# Reading a Binder's Interface, One Swap at a Time

Our target is a DNA repair protein MmcB-related protein from a Rhodospirillaceae bacterium, and our binder is a minibinder of 66 residues. Every structure here, and every verdict on binding, comes from computation and not from a bench measurement.

Target sequence: MNAYPTSQINDKNDHTAAALTRGLSRYFRGLGQVCISEFALKNRRRADIVALDQAGFFTIVEIKSGRSDFITDHKWQDYLEFCDRFYFAVDQSFPNEIIPSTCGLIIADEYYAEIIRDCQVDKMHSARRRAMTLRFARTAAQRLTNLTDQGPRRLLSD

Starting binder sequence: DRVKRYIKAMQKFKEAIKKLLEEKGLDMDDKNFEILSLKETPDPKTYIGKIKLPNGEIHIFEIDVN

Here is the predicted structure of the unmutated complex.
Amino acid sequence: MNAYPTSQINDKNDHTAAALTRGLSRYFRGLGQVCISEFALKNRRRADIVALDQAGFFTIVEIKSGRSDFITDHKWQDYLEFCDRFYFAVDQSFPNEIIPSTCGLIIADEYYAEIIRDCQVDKMHSARRRAMTLRFARTAAQRLTNLTDQGPRRLLSD
Amino acid sequence: DRVKRYIKAMQKFKEAIKKLLEEKGLDMDDKNFEILSLKETPDPKTYIGKIKLPNGEIHIFEIDVN
Repeated sequence: MNAYPTSQINDKNDHTAAALTRGLSRYFRGLGQVCISEFALKNRRRADIVALDQAGFFTIVEIKSGRSDFITDHKWQDYLEFCDRFYFAVDQSFPNEIIPSTCGLIIADEYYAEIIRDCQVDKMHSARRRAMTLRFARTAAQRLTNLTDQGPRRLLSD
Repeated sequence: DRVKRYIKAMQKFKEAIKKLLEEKGLDMDDKNFEILSLKETPDPKTYIGKIKLPNGEIHIFEIDVN
């Protein structure tokens, strides 16, 4: 819930992305994994969700909000080299048949997510995995620092 | 179609959750419950859904999507 009216965003893509991010984060947390949203990769792409499991394997989830969003995205393959597992995530209204049958598919909403179609695992080489692990750790640490560096104003307004 | 059955199952699951929460004087705010799972059974028309309430109670629902 944000400080603005709930109807201030009339863009279906914004509502879908926010809702699915909440559901996906809860889903992966329930599997004992940790997530970062809007994750910057070395190739300058930004992944919607990156999840890291206890064994050090990465899952990237690309959220698609509609047919146009998917059809005009010619660069989602650029994520494949930075993860061991890749899924598209869509809500129940998405025309999911347009997602290639060889790609993993998650159906999600603001409460929950479920893998409906498994991906083929394509393990990263050890050097790429080490780089991704470092980038994930540094990104997480930076965001935590930003959250906790609230200054005296936050402490006084408690 | 497996995707369509899942979507129908989730819709029915949410309706059941809403009814349970209303009995407790609560709405569908996401702080009032957490979905733990919604899984197919060996009968593809039947799903088992589980939720957790803030008080720690686990509630299990059998969802039929005929």

How does the starting design sit? Its long first helix lies along target strands. Binder Val3 and Tyr6 cover target Ile107, with Tyr6 also reaching Glu114 and Ile116. Further along, Met10 meets target Tyr112 and Lys14 pairs its charge with Asp109. The loop after the helix brings Met28, Asp30 and Phe33 to target Tyr111, and Asp30 also forms a salt bridge with Arg26 on a target helix. Finally, the binder's first strand places Ile35 against both tyrosines and Lys39 beside Glu114. So the site offers a greasy patch, two tyrosines and several charges. What does each part reward?

## 1. Y6F + M10F

Both swaps sit on the binder's first helix. Tyr6 lies against target Ile107, Glu114 and Ile116; Met10 touches Tyr112. A colleague wants this checked, so help me: is the Y6F + M10F version a better binder than the starting design?

Result: Yes, it is predicted to be the better binder, by a large margin.

Phe6 keeps its old neighbors and adds target Tyr112, while Phe10 reaches Gln92, Asp109 and Tyr112. Binder Leu38 also gains Tyr112, though Arg2 no longer lies against Ile116. Probably the flat, greasy rings suit this patch, but the two swaps can't be separated. Both are carried forward.

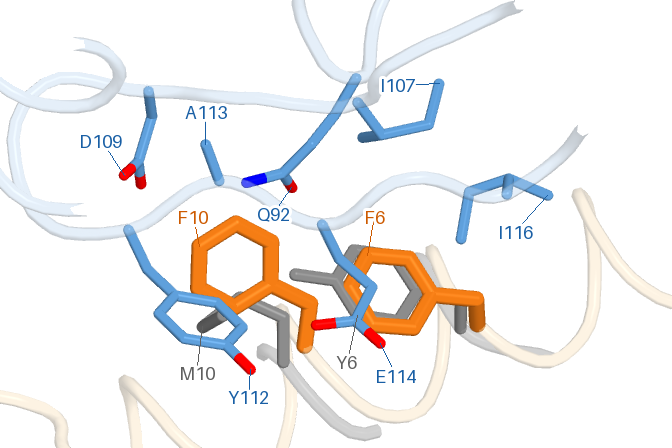
Close-up of Y6F + M10F, with the old side chains in gray, the new ones in orange, and target residues including Ile107, Asp109, Tyr112 and Ile116 in blue. Here and below, any dashes link polar atoms that lie close in one sampled model; the text counts only contacts that most of the models share.

## 2. V3I + D30Y

Val3, near the start of the helix, touches target Ile107 and Ile116. Asp30, in the loop, now rests only against Tyr111. How would you classify the effect of V3I + D30Y on interface affinity: enhancing, neutral or detrimental?

Result: Enhancing, by prediction, and plainly so.

Ile3 meets target Asn96 and Ile116. Tyr30 spreads over Arg22, Arg26 and Tyr111, and its backbone hydrogen-bonds to Arg26. Nearby, the backbone of binder Phe33 also bonds to Arg26, and Glu34 forms a salt bridge with Arg29. A likely reason is that a broad aromatic ring covers more of this surface than a short aspartate, though V3I may contribute too. Both swaps join the best design so far.

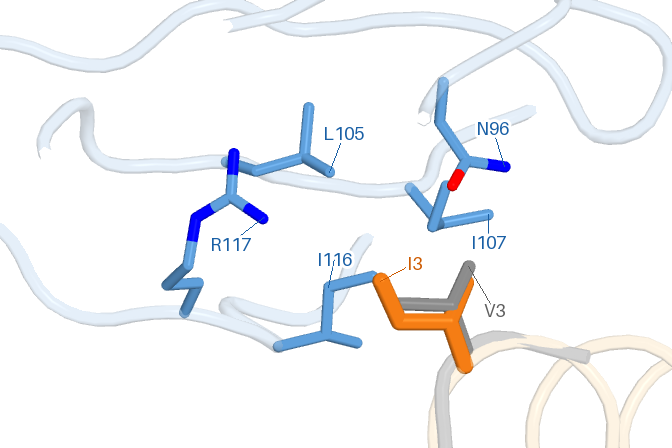
Close-up of V3I, with target residues including Asn96, Ile107 and Ile116 drawn.

## 3. E22K + K52R

Glu22 lies late in the first helix and Lys52 on the second strand. Neither has a steady contact with the target. Does the E22K + K52R candidate lose affinity for the target?

Result: No, predicted affinity is preserved, about level with the best design so far.

Lys22 and Arg52 make no steady target contact either. The likely reason is simply that both positions lie away from the interface. The best design so far stays as it was.

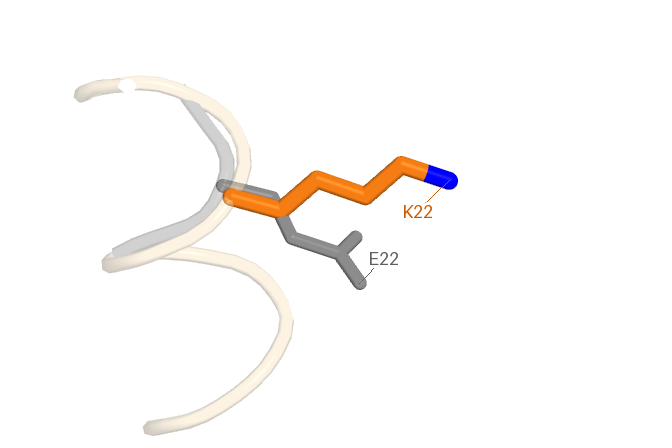
Close-up of E22K, where no target residue is close enough to be drawn.

## 4. K31Y + N55D

Lys31, in the loop beside Tyr30, only grazes target Arg26. Asn55, in a distant loop, has no steady target contact. In which direction does K31Y + N55D push binding?

Result: Downward, and the predicted drop is large.

Neither new residue holds the target steadily. Around them, binder Asn32 gains a hydrogen bond to Arg26 and Ile35 reaches Tyr111, but Met28 loses its backbone bond to Tyr111, and Tyr30 loses Arg22 and its backbone bond to Arg26. Perhaps a bulky ring at 31 disturbs the loop, but this pair can't prove it. Neither swap is kept.

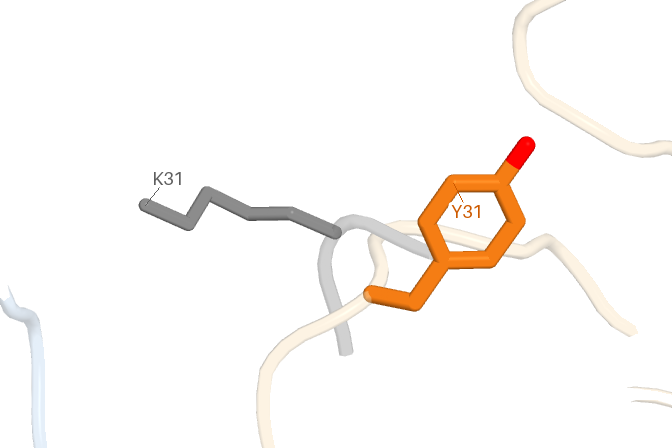
Close-up of K31Y, with the old binder laid onto the new pose and no target residue close enough to be drawn.

## 5. K31Y + P54D

Here K31Y returns with a different partner. Lys31 grazes target Arg26, as before, and Pro54, in the distant loop, has no steady target contact. How does K31Y + P54D stack up against the best design so far?

Result: Well behind it, by prediction.

Tyr31 and Asp54 find no steady target contact. The surrounding gains and losses match those of the previous candidate: Asn32 and Ile35 gain, Met28 and Tyr30 lose. The shared swap, K31Y, is the natural suspect, perhaps through its bulk. The best design so far stands.

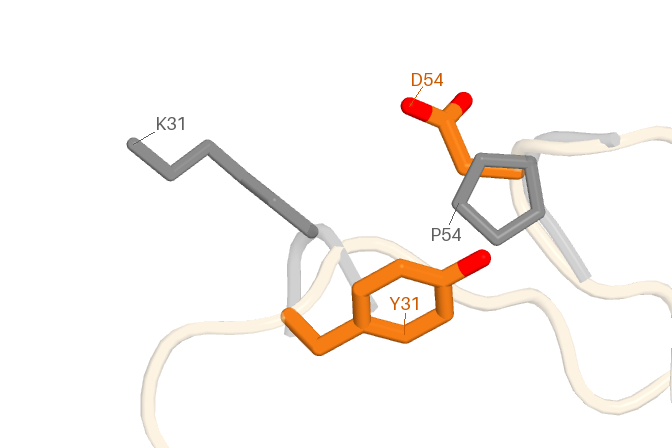
Close-up of K31Y + P54D, with the old binder laid onto the new pose and no target residue close enough to be drawn.

## 6. D29K + K31Y

Both positions are in the binder's loop. Asp29 has no steady target contact, and Lys31 brushes Arg26. I've been asked for a second opinion, so what do you say: is the D29K + K31Y version a better binder than the best design so far?

Result: No, it is predicted to be a poorer binder, plainly though not drastically.

Lys29 makes slight contact with target Tyr111, and Tyr31 has no steady partner. Asn32 now hydrogen-bonds to both Arg22 and Arg26, yet the Met28 and Tyr30 contacts lost in the last two candidates are lost again. That fits a loop disturbed by the large Tyr31, though K31Y has still not been tried alone. Neither swap is kept.

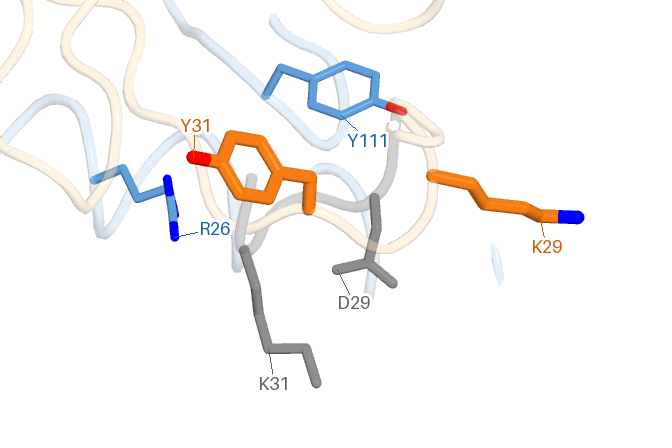
Close-up of D29K + K31Y, with target Arg26 and Tyr111 drawn.

## 7. N32P + I58E

Asn32 is in the same loop and Ile58 on the binder's third strand. Neither steadily touches the target. Is the effect of N32P + I58E on affinity enhancing, neutral or detrimental?

Result: Detrimental, with a large predicted loss.

Pro32 and Glu58 make no steady target contact. Ile35 gains Tyr111, but Tyr30 loses Arg22 and Arg26, including its backbone bond to Arg26. Proline stiffens a backbone, which may pull the neighboring Tyr30 out of place; how much I58E adds is unknown. The best design so far is unchanged.

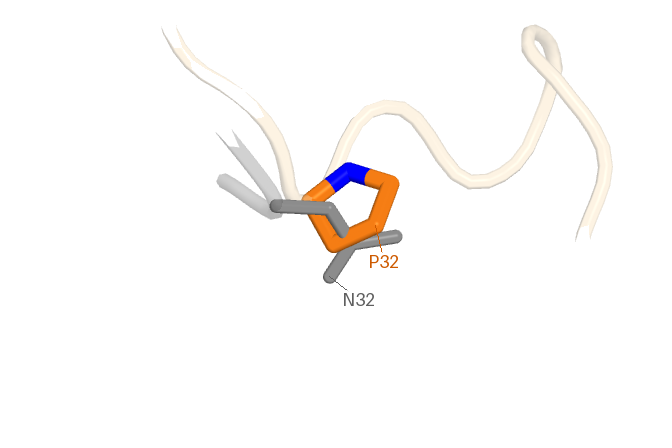
Close-up of N32P, where no target residue is close enough to be drawn.

## 8. M28H + L38F

Met28, in the loop, lies against target Tyr111 and bonds to it through its backbone. Leu38, on the first strand, does the same with Tyr112. Does the M28H + L38F candidate lose affinity for the target?

Result: Yes, affinity is predicted to be lost, and heavily.

The model settles on no trustworthy placement, so new contacts can't be read. Phenylalanine may be too large for the space leucine fills, but M28H could equally be at fault. Neither swap goes forward.

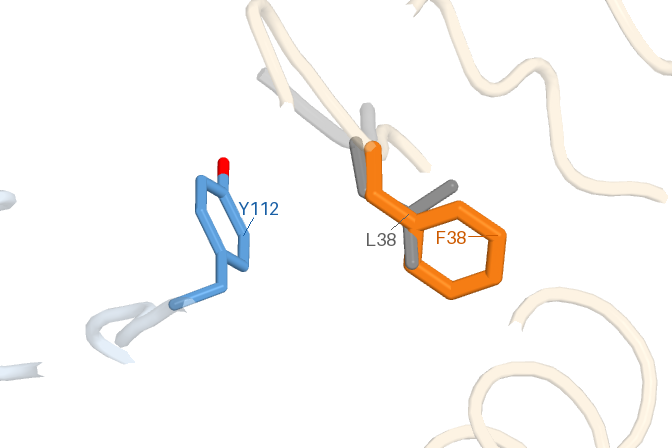
Close-up of L38F, with target Tyr112 drawn.

## 9. F10Q + I35E

Phe10, on the helix, covers target Gln92, Asp109 and Tyr112. Ile35, on the first strand, lies against Tyr112. In which direction does F10Q + I35E push binding?

Result: Downward, by a large predicted step.

Again there is no reliable pose, and so no contacts to compare. Two greasy side chains have become polar or charged, which probably suits target Tyr112 poorly. The pair doesn't say which swap costs more. Both are dropped.

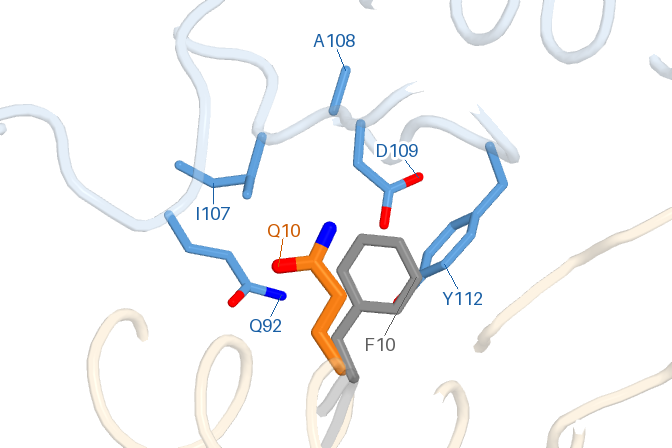
Close-up of F10Q, with target residues including Gln92, Asp109 and Tyr112 drawn.

## 10. F6W + Y30F

Phe6 lies against target Ile107, Glu114 and Ile116. Tyr30 covers Arg22, Arg26 and Tyr111, with a backbone bond to Arg26. How does F6W + Y30F compare with the best design so far?

Result: Behind it, by a plain predicted margin.

Trp6 keeps its neighbors and adds Tyr112, and Phe30 keeps every contact Tyr30 had. Ile7 gains Ile107, while Leu38 loses Tyr112. The contacts hardly explain the decline; the larger tryptophan may crowd its surroundings. The best design so far remains in place.

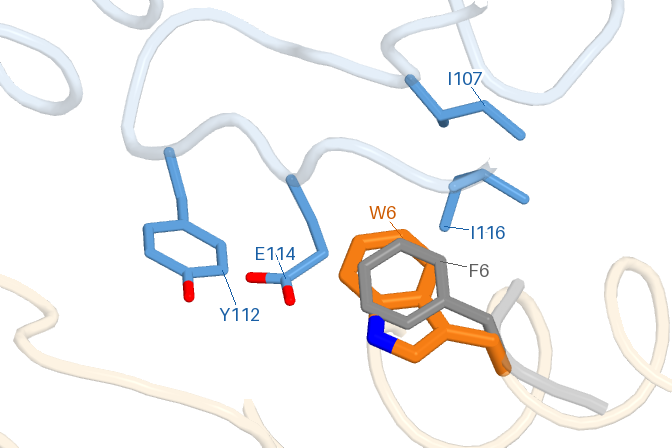
Close-up of F6W, with target Ile107, Tyr112, Glu114 and Ile116 drawn.

## 11. I3V + I35V

Ile3, on the helix, touches target Asn96 and Ile116; Ile35, on the strand, touches Tyr112. Let's settle this one together: is the I3V + I35V version the better binder?

Result: No, it is predicted to be plainly poorer.

Val3 keeps Ile116 but loses Asn96, and Val35 keeps Tyr112. Elsewhere, Phe10 loses Gln92, Gln11 loses its hydrogen bond to Gln92, and Leu38 loses Tyr112. Valine is smaller than isoleucine, so the interface is probably less well filled. Both isoleucines stay.

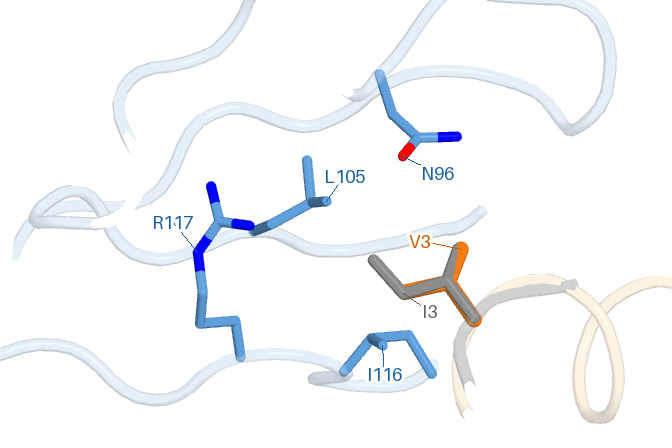
Close-up of I3V, with target residues including Asn96 and Ile116 drawn.

## 12. F33P + E34N

Phe33, at the loop's end, rests on target Tyr111 and bonds to Arg26 through its backbone. Glu34, starting the strand, forms a salt bridge with Arg29. Would you call F33P + E34N enhancing, neutral or detrimental?

Result: Detrimental, and severely so by prediction.

No dependable pose emerges, so the new contacts are unknown. Asparagine has no charge to offer Arg29, a likely part of the loss, but proline at 33 may matter as much. Neither swap is adopted.

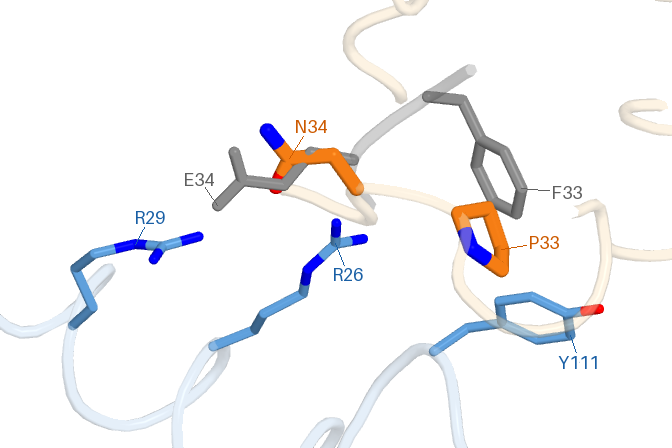
Close-up of F33P + E34N, with the variant laid onto the earlier design's pose and target Arg26, Arg29 and Tyr111 drawn.

## 13. F6M + K31D

Phe6 covers target Ile107, Glu114 and Ile116, while Lys31 lightly meets Arg26. Does the F6M + K31D candidate lose affinity?

Result: Yes, a large loss is predicted.

The model offers no pose worth reading. Methionine is greasy but lacks an aromatic ring, which may be what this spot misses; the part played by K31D stays open. The best design so far holds.

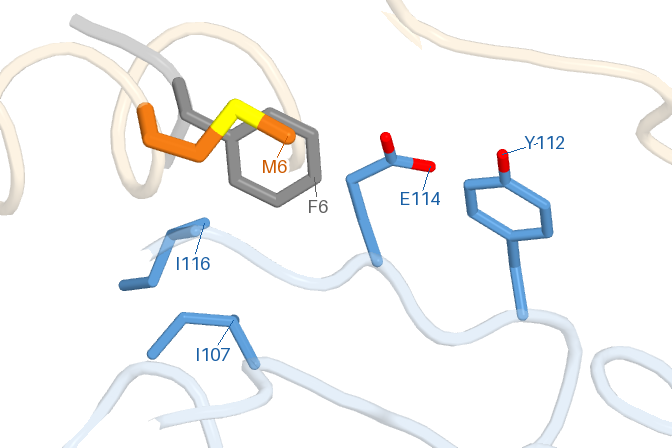
Close-up of F6M, with target Ile107, Tyr112, Glu114 and Ile116 drawn.

## 14. I35L + L36E

These neighbors share the first strand. Ile35 lies against target Tyr112, and Leu36 makes only slight contact with it. Which way does I35L + L36E push binding?

Result: Downward, plainly, in the prediction.

Leu35 still meets Tyr112, and Glu36 still grazes it. The losses are elsewhere: Gln11 to Gln92, the backbone of Tyr30 to Arg26, and Glu34 to Arg29. A new negative charge at 36 may unsettle the area, but I35L can't be cleared. Neither swap is kept.

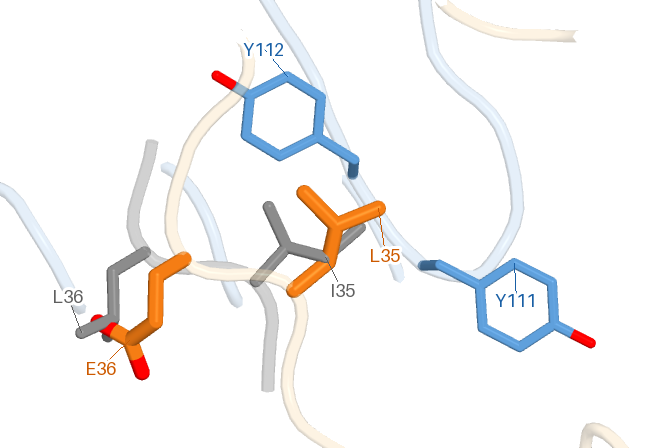
Close-up of I35L + L36E, with target Tyr111 and Tyr112 drawn.

## 15. E34Q + S37L

Glu34 holds its salt bridge with target Arg29, and Ser37, on the same strand, just reaches Tyr112. Where does E34Q + S37L place against the best design so far?

Result: Behind it, by a plain predicted margin.

Gln34 has only a slight contact with Arg26, and Leu37 touches Tyr112 as lightly as serine did. Neutral glutamine can't form the salt bridge, the likeliest reason for the decline, though S37L may share the blame. Both are set aside.

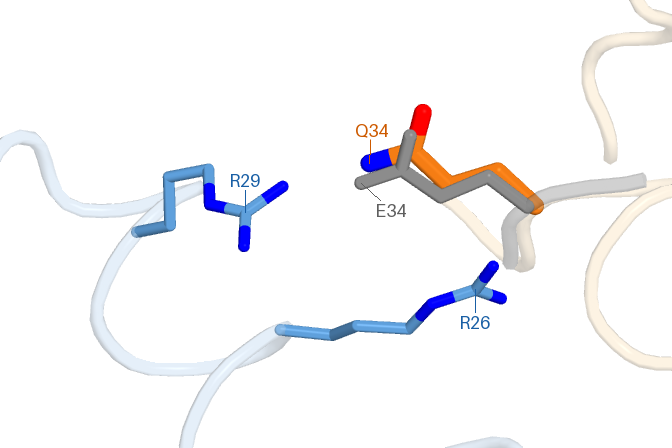
Close-up of E34Q, with target Arg26 and Arg29 drawn.

## 16. F10N + I35Q

Phe10 covers target Gln92, Asp109 and Tyr112, and Ile35 meets Tyr112. One more check to make together: is the F10N + I35Q version a better binder than the best design so far?

Result: No, it is predicted to be a much poorer binder.

Asn10 hydrogen-bonds to Asp109, and Gln35 keeps Tyr112. Yet Gln11 loses Gln92, Glu34 loses Arg29, and Leu38 loses Tyr112. One polar bond probably doesn't repay the greasy surface given up by Phe10. Neither swap is carried forward.

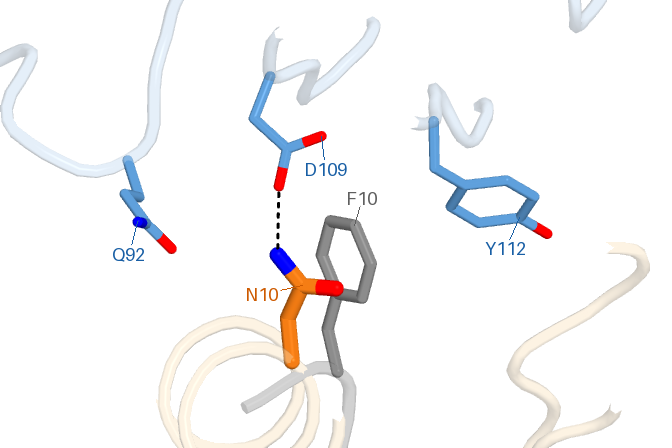
Close-up of F10N, with target Gln92, Asp109 and Tyr112 drawn.

## The overall best design

The overall best is the design from candidate 2, the start plus V3I, Y6F, M10F and D30Y. It is predicted to bind far better than the start.

Final binder sequence: DRIKRFIKAFQKFKEAIKKLLEEKGLDMDYKNFEILSLKETPDPKTYIGKIKLPNGEIHIFEIDVN

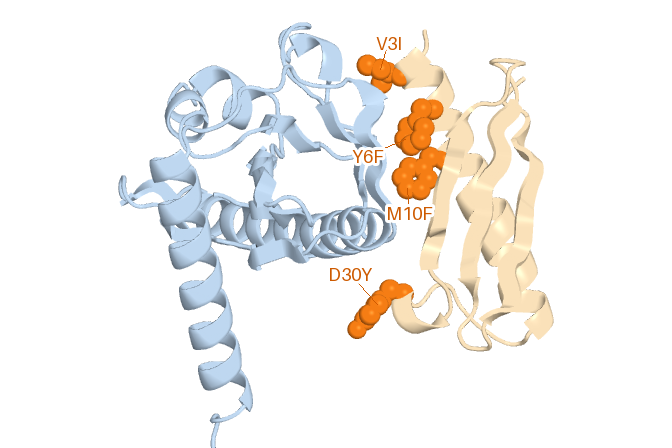
The whole final complex, with the target in pale blue, the binder in pale orange, and the side chains that differ from the start as orange spheres.

## What this target wants from a binder

On the helix, the predictions favor isoleucine at 3 and phenylalanine at 6 and 10, facing target Ile107, Ile116 and Tyr112. Valine at 3, tryptophan or methionine at 6, and polar residues at 10 all came with losses, though always alongside another swap.

In the loop, they favor tyrosine at 30, spread over Arg22, Arg26 and Tyr111. Tyrosine at 31 is best avoided: it fell behind with three different partners. Proline at 32 or 33 also looks risky.

On the strand, glutamate at 34 suits Arg29, and isoleucine at 35 suits Tyr112; each replacement tried there came with a decline. Leucine at 38 seems worth keeping, on thinner evidence. Arg2, Lys14 and Lys39 make polar or charged contacts with Ile116's backbone, Asp109 and Glu114, but they were never swapped, so their worth is untested.

In short, the predictions favor snug, greasy side chains against the strands, a broad ring over the arginines, and negative charge facing Arg29.